# Fitting a nanobody to a response regulator's helix and loop

The site on this target, a response regulator transcription factor from an unclassified Pedobacter, mixes oily and acidic chemistry. Isoleucines and leucines on a helical face lie beside an exposed loop, with carboxylates around the rim. A binder has to cover the hydrophobic surface without leaving those polar groups stranded. All structures and binding outcomes here were computed from models of the interface, and none was measured.

Target: MKRIFVLEKDSDILSIISLILHEEGFVVEGVKTVQELRGLLEKRKPNAILLDVISPYFEEAEFCKSLKSSKISRDIPIIVLSTNNQVKEALAKVCADDVISKPFDLNDLISSVKNQLVA

Starting nanobody: QVQLVESGGGLVQAGGSLRLSCAVSGRTSDTYAYGWFRQAPGKEREFVAGITPSRGTTYVADSAKGRFTISRDNAKNSVYLQMDSLKPEDTALYYCAAIPRDFRLSGRISDTGLYWGQGTQVTVSS

In silico complex, binder last:
């Protein structure tokens, strides 16, 4: 059973993402802050991480980059969710293995997660 | 399209219980998730609880965890919200919603793309 960590500040969005990914058979652990996500990573390794990133200049973008520089996390696929094309330009090929533009349909999220876990 | 009709709202004293029902009819899909949302006066609509279509996994918002339970009866095409230990803060218009797989998630739940019922009022007195 595959484990997905989700960083999403909006609790309603996090709940909907969690519902849909659980329906697909994933174990989902959702958090609202970078500090909480660090805590999860100290305890266990996920099969993928979803990060909602608002801006390339915010803490979440720096955290994405830091995951790729650490031996314990650099092999974990990272999917970035963002409304901001500057986030896509800044993080694609740097830390994000896929970037999903908001608004997105839930099928696109499911497909991205599955693609990262097959590869 | 899918139609959702809520019932079971009313006036209850703090500490009391209510069970909300959502009758699901019309064009349904076995891929829809279902949820209860609420909107208090002057506030944005917020998620309360949700249930997945196939596995029946449930999620309950932190404000309602341990007090509210969502369930589904496929034979009756109904979704329920059992609300126990009610507080005045739970006073709101409660909506049932269907969440399709092609719902476009943008950051506001009240946006188009969900299928909404008309709502049922819950009022919790002190």

Numbering runs sequentially along each chain, with no antibody scheme. Every swap was in the binder, and each step was compared with the reference, the best design up to then.

## CDR3 against the hydrophobic patch

Step 1 swapped R to T at position 101 and L to F at 105. R101 had a salt bridge to target E24 and backbone hydrogen bonds to target L106 and N107. L105 lay against target I13, I16, I17, F104 and L106. With both swaps in place, predicted binding was weaker than for the reference. F105 kept leucine's partners, while T101 only grazed the target. The shorter reach at 101 or the bulkier ring at 105 could have been responsible.

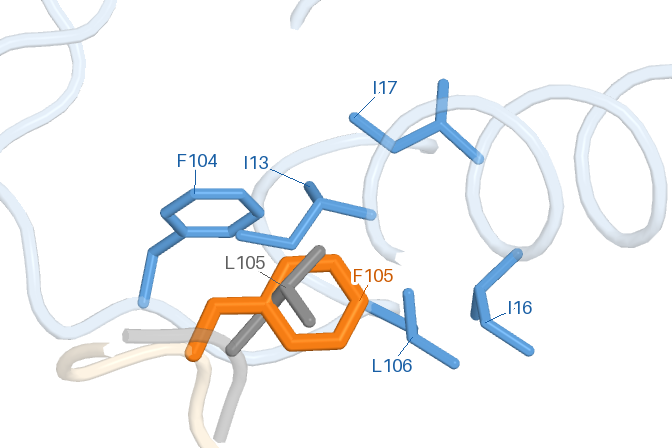
L to F at 105 beside target I13, I16, I17, F104 and L106, with the old side chain gray, the new one orange and target residues blue. Here and below, any dashes link polar atoms that lie close in one sampled model; the text goes by what most predictions agree on, which may be fewer bonds.

Step 2 swapped F to L at 103 and S to G at 106. F103 rested on target L106 and hydrogen-bonded to its backbone, while S106 brushed target K102 and P103. The pair appeared to favor binding in the model and became the reference. L103 kept both interactions, and G106 stayed peripheral. Glycine may have eased the loop's turn, though the contacts showed no clear gain.

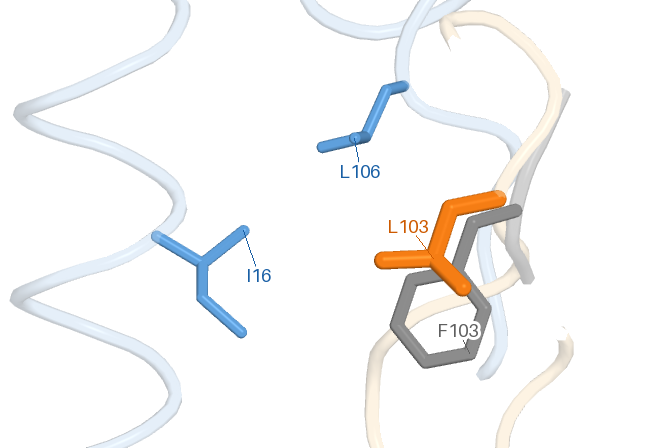
F to L at 103 near target I16 and L106.

Step 3 swapped G to R at 50, in CDR2, and L to F at 105. G50 had skimmed target L19, and L105 sat among target I13, I16, F104 and L106. Introducing these swaps sharply decreased predicted affinity, and no reliable binding mode emerged. Arginine may have found no room in glycine's place, but F105 had now featured in both setbacks.

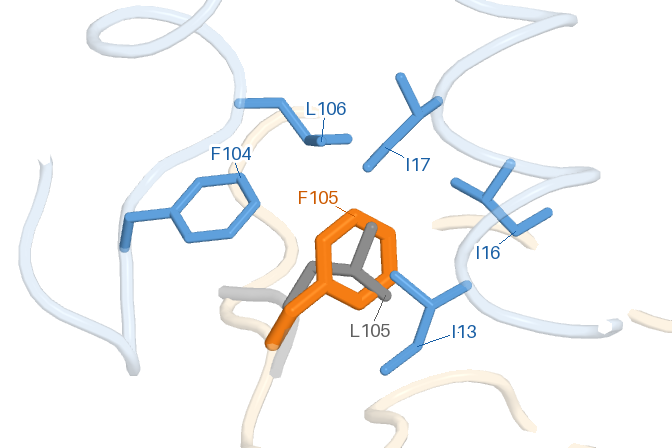
L to F at 105 with target I13, I16, I17, F104 and L106.

Step 4 swapped G to N at 50, again beside target L19, and R to N at 101, which had paired with target E24 and N107. Binding was predicted to fall steeply, and the model could not place the binder with confidence. Both replacements of G50 were consistent with a cramped spot, although neither was tested alone.

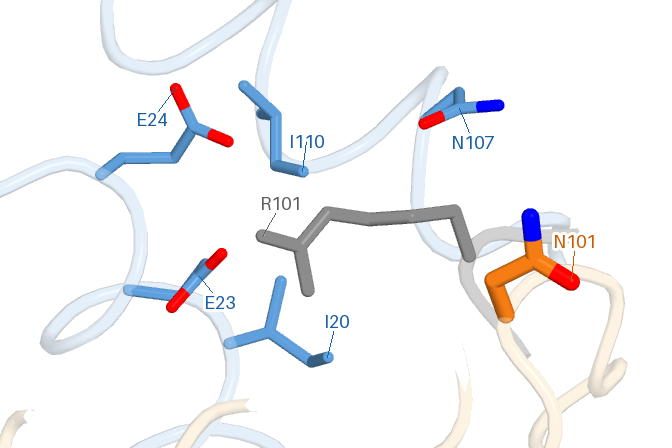
R to N at 101 near target I20, E23, E24, N107 and I110.

## CDR2 and CDR3 along the helix and loop

Step 5 swapped D to S at 30, in CDR1, and Y to L at 59, in CDR2. D30 had no lasting contact, whereas Y59 lay across target S18, L19 and H22. With these included, the binder was expected to outbind the reference, and it took over that role. L59 settled against target S15, and binder R55 and R101 reached target G25 and I110. S30 remained out of contact. A compact leucine may have seated better, or shedding a negative charge may have suited the acidic surface.

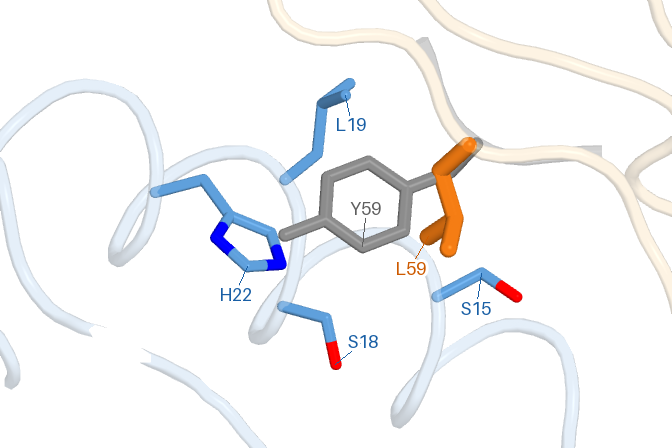
Y to L at 59 with target S15, S18, L19 and H22.

Step 6 swapped R to G at 55 and L to A at 103. R55 had hydrogen-bonded to target E23 and touched G25, and L103 leaned on target L106. The result was likely a poorer binder than the reference, by prediction. G55 lost steady contact, and A103 kept only the backbone bond. Trimming both side chains probably gave up useful surface.

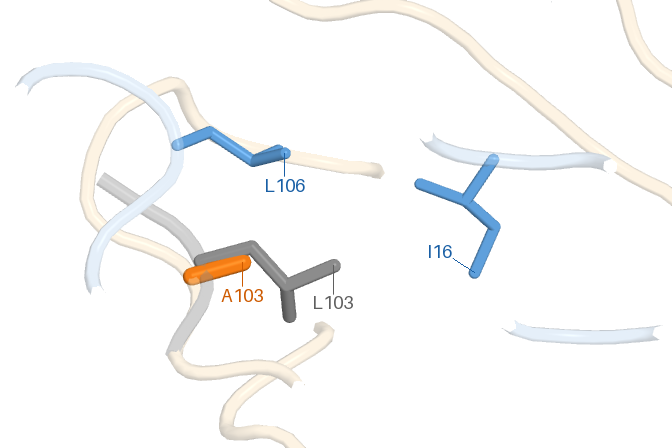
L to A at 103 near target I16 and L106.

Step 7 swapped T to V at 57, which had rested on target H22, and L to D at 103, the partner of target L106. With these in place, modelled binding was far weaker, with no trustworthy pose. A carboxylate against leucine would be costly to strip of water, though the loss of threonine's hydroxyl could also have mattered.

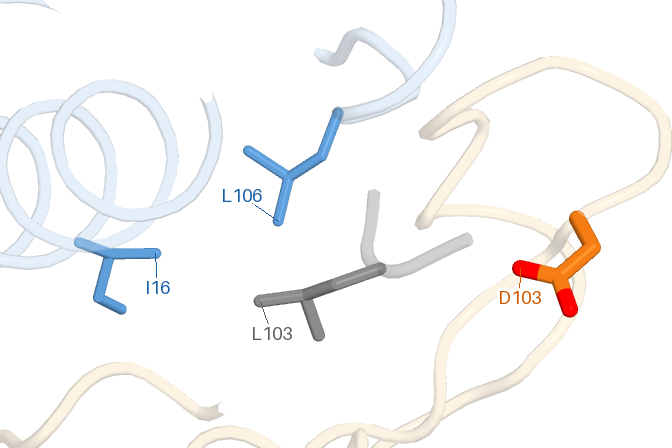
L to D at 103, overlaid on the reference's pose, with target I16 and L106.

Step 8 swapped R to W at 104 and G to Y at 107. R104 had hydrogen-bonded to the backbone of target P103, while G107 just met target I13. Together, the swaps appeared to disfavor computed binding. W104 spread over target P103, F104 and D105 without that bond, and Y107 only skirted the surface. Aromatic bulk seemed a poor substitute for a polar link.

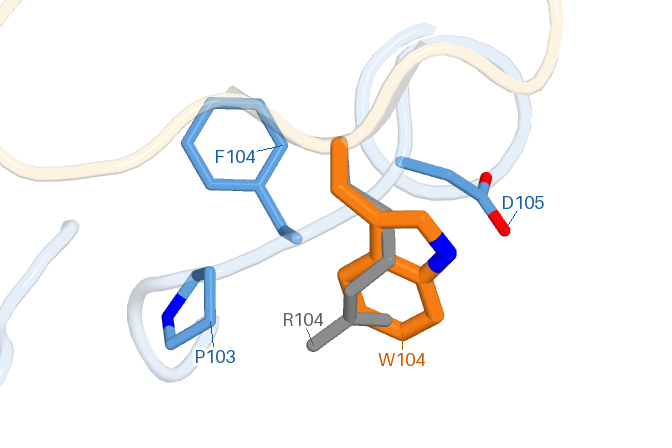
R to W at 104 with target P103, F104 and D105.

Step 9 swapped I to V at 99 and L to R at 103. I99 had lightly touched target I16, L19 and L106, and L103 was seated on that same L106. Introducing the pair greatly decreased predicted affinity. V99 stayed in marginal contact, and R103 lost both the packing and the backbone bond. As with aspartate, a charge seemed ill suited to this oily spot.

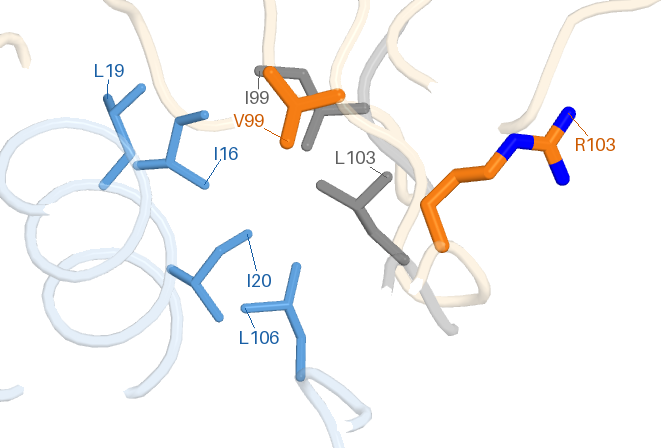
L to R at 103 and I to V at 99, with target I16, L19, I20 and L106.

## The acidic rim and the flanks of CDR3

Step 10 swapped S to A at 54 and D to L at 102. S54 had bonded to target E23 through both backbone and hydroxyl, and D102 hovered near target D105 and N107. Predicted binding went down. A54 retained the backbone bond, and L102 met target N107, while binder R101 let go of target N107 and I110. The contacts did not reveal which change mattered.

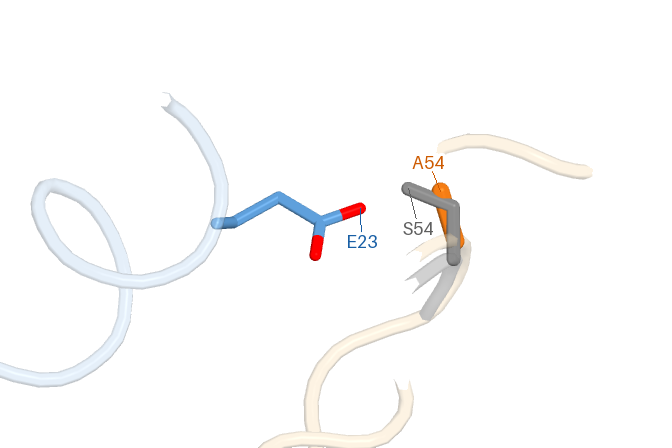
S to A at 54 beside target E23.

Step 11 swapped P to A at 53, which had pressed on target E23, and G to S at 107, at the edge of target I13. This binder was predicted to outperform the reference and replaced it. A53 and S107 made only glancing contacts, but binder Y32 engaged target I20, E23 and E24. Binder R101 lost its salt bridge, which was apparently dispensable. Removing proline may have let the neighboring loops resettle.

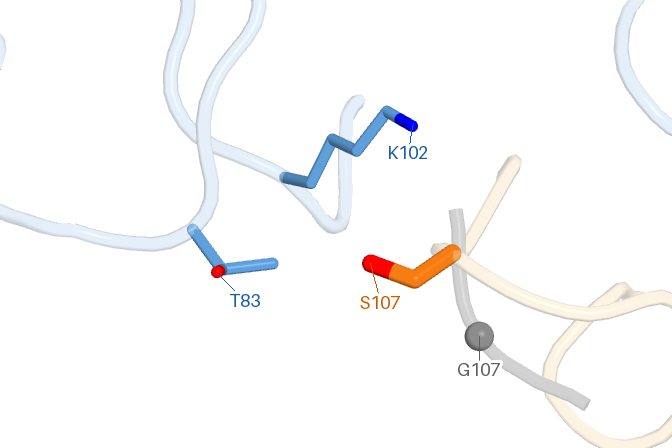
G to S at 107 near target T83 and K102.

Step 12 swapped A to Y at 33, in CDR1, and I to T at 109, in CDR3. The old residues lay on target L19 and I16, respectively. The model rated this as likely a much poorer binder. Y33 covered target L19, I20 and E23, and T109 hydrogen-bonded to target D12, but binder Y32 lost its recent contacts. The new ring may have displaced its neighbor, while threonine gave up hydrophobic cover.

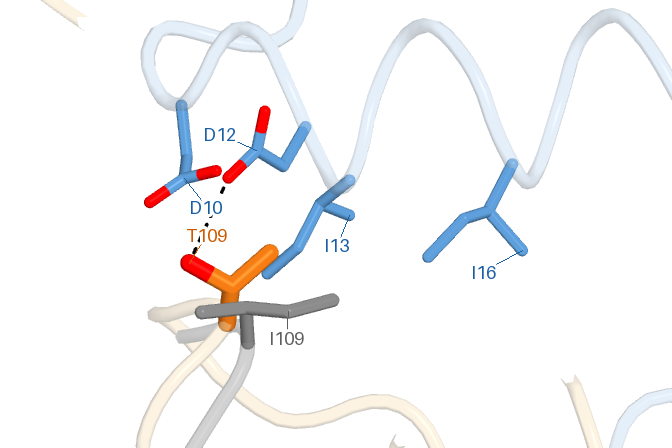
I to T at 109 with target D10, D12, I13 and I16.

Step 13 swapped A to S at 53 and G to I at 106. A53 had grazed target E23, and G106 target I13, K102 and P103. With these in place, predicted binding was about the same, so the reference stayed. S53 made no stable contact and I106 remained peripheral, suggesting that both positions were tolerant and glycine was not essential.

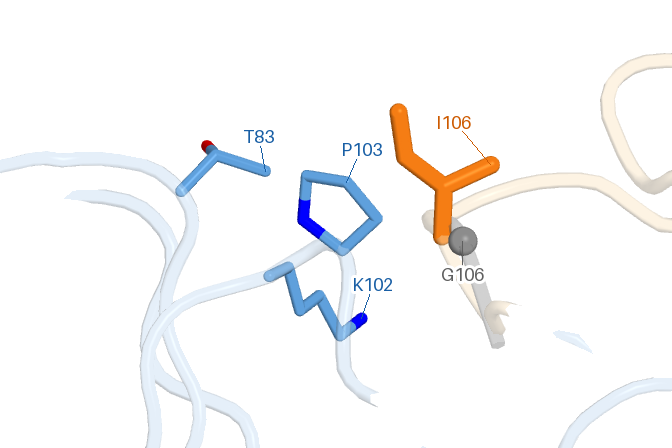
G to I at 106 near target T83, K102 and P103.

## The helix face and its neighbors

Step 14 swapped S to K at 54, which had hydrogen-bonded to target E23, and I to L at 99, which lay on target I16, L19 and I20. The pair appeared to favor modelled binding and became the reference. K54 only brushed target E23, binder T57 bonded to it instead, and L99 kept target I16. Lysine may have complemented the acidic rim from a distance, since the direct contacts did not explain the gain.

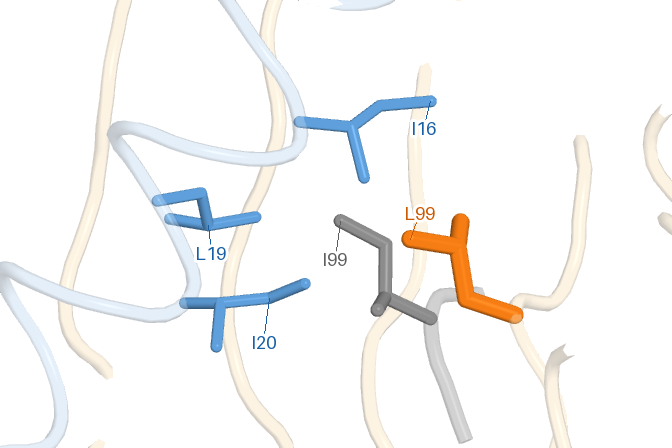
I to L at 99 with target I16, L19 and I20.

Step 15 swapped L to N at 99, against target I16, and S to R at 107, loosely beside target E8, D10, I13, T83 and K102. Introducing these severely decreased predicted affinity and left the pose uncertain. An amide would cover isoleucine poorly, and arginine may have been too large despite the nearby acids.

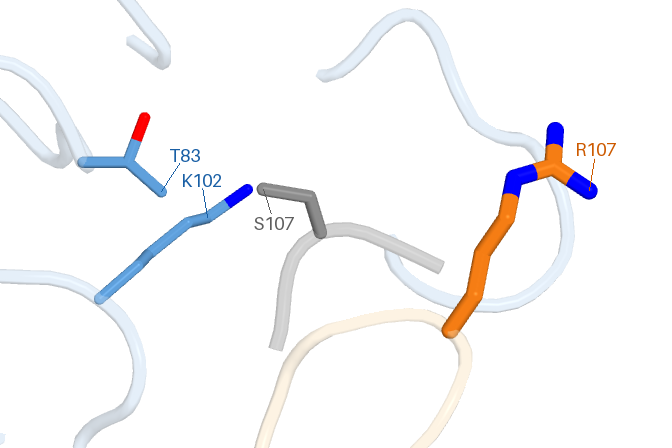
S to R at 107, overlaid on the reference's pose, with target T83 and K102.

Step 16 swapped K to H at 54, at the fringe of target E23, and L to F at 103, on target L106. Binding was predicted to stay flat, and the reference was kept. H54 stayed marginal. F103 also reached target I20 and D105, but binder L99 lost target I16, perhaps offsetting the wider coverage.

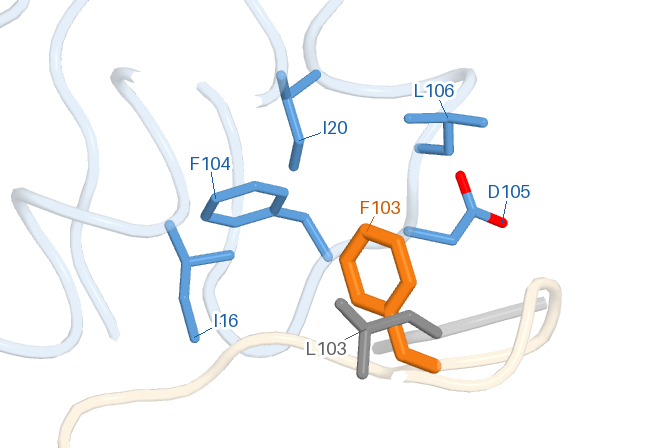
L to F at 103 with target I16, I20, F104, D105 and L106.

## What the site asks for

The best design came from step 14 and also carried the swaps of steps 2, 5 and 11. It was predicted to bind far better than the start, with a confidently modelled interface.

Final nanobody: QVQLVESGGGLVQAGGSLRLSCAVSGRTSSTYAYGWFRQAPGKEREFVAGITAKRGTTLVADSAKGRFTISRDNAKNSVYLQMDSLKPEDTALYYCAALPRDLRLGSRISDTGLYWGQGTQVTVSS

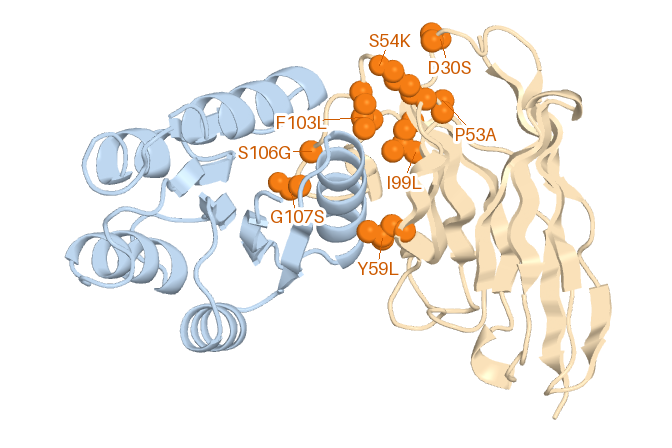
The whole final complex, with the target pale blue, the binder pale orange and side chains that differ from the start as orange spheres.

The predictions favor a hydrophobic center: binder L105 among target I13, I16, I17 and F104, leucine at 99 on target I16, and leucine or phenylalanine at 103 on target L106. Binder Y32 and L59 extend that cover along the helix. Polar links hold the edges, with binder T52, R55 and T57 bonding to target E23, the F47 backbone to target D12, and R104 to the backbone of target P103.

They disfavor a charge or a very short side chain at 103, a smaller or polar residue at 99, phenylalanine at 105, and added bulk at 33, 50 or 107. Because every swap came with a partner, these preferences remain inferences about individual positions.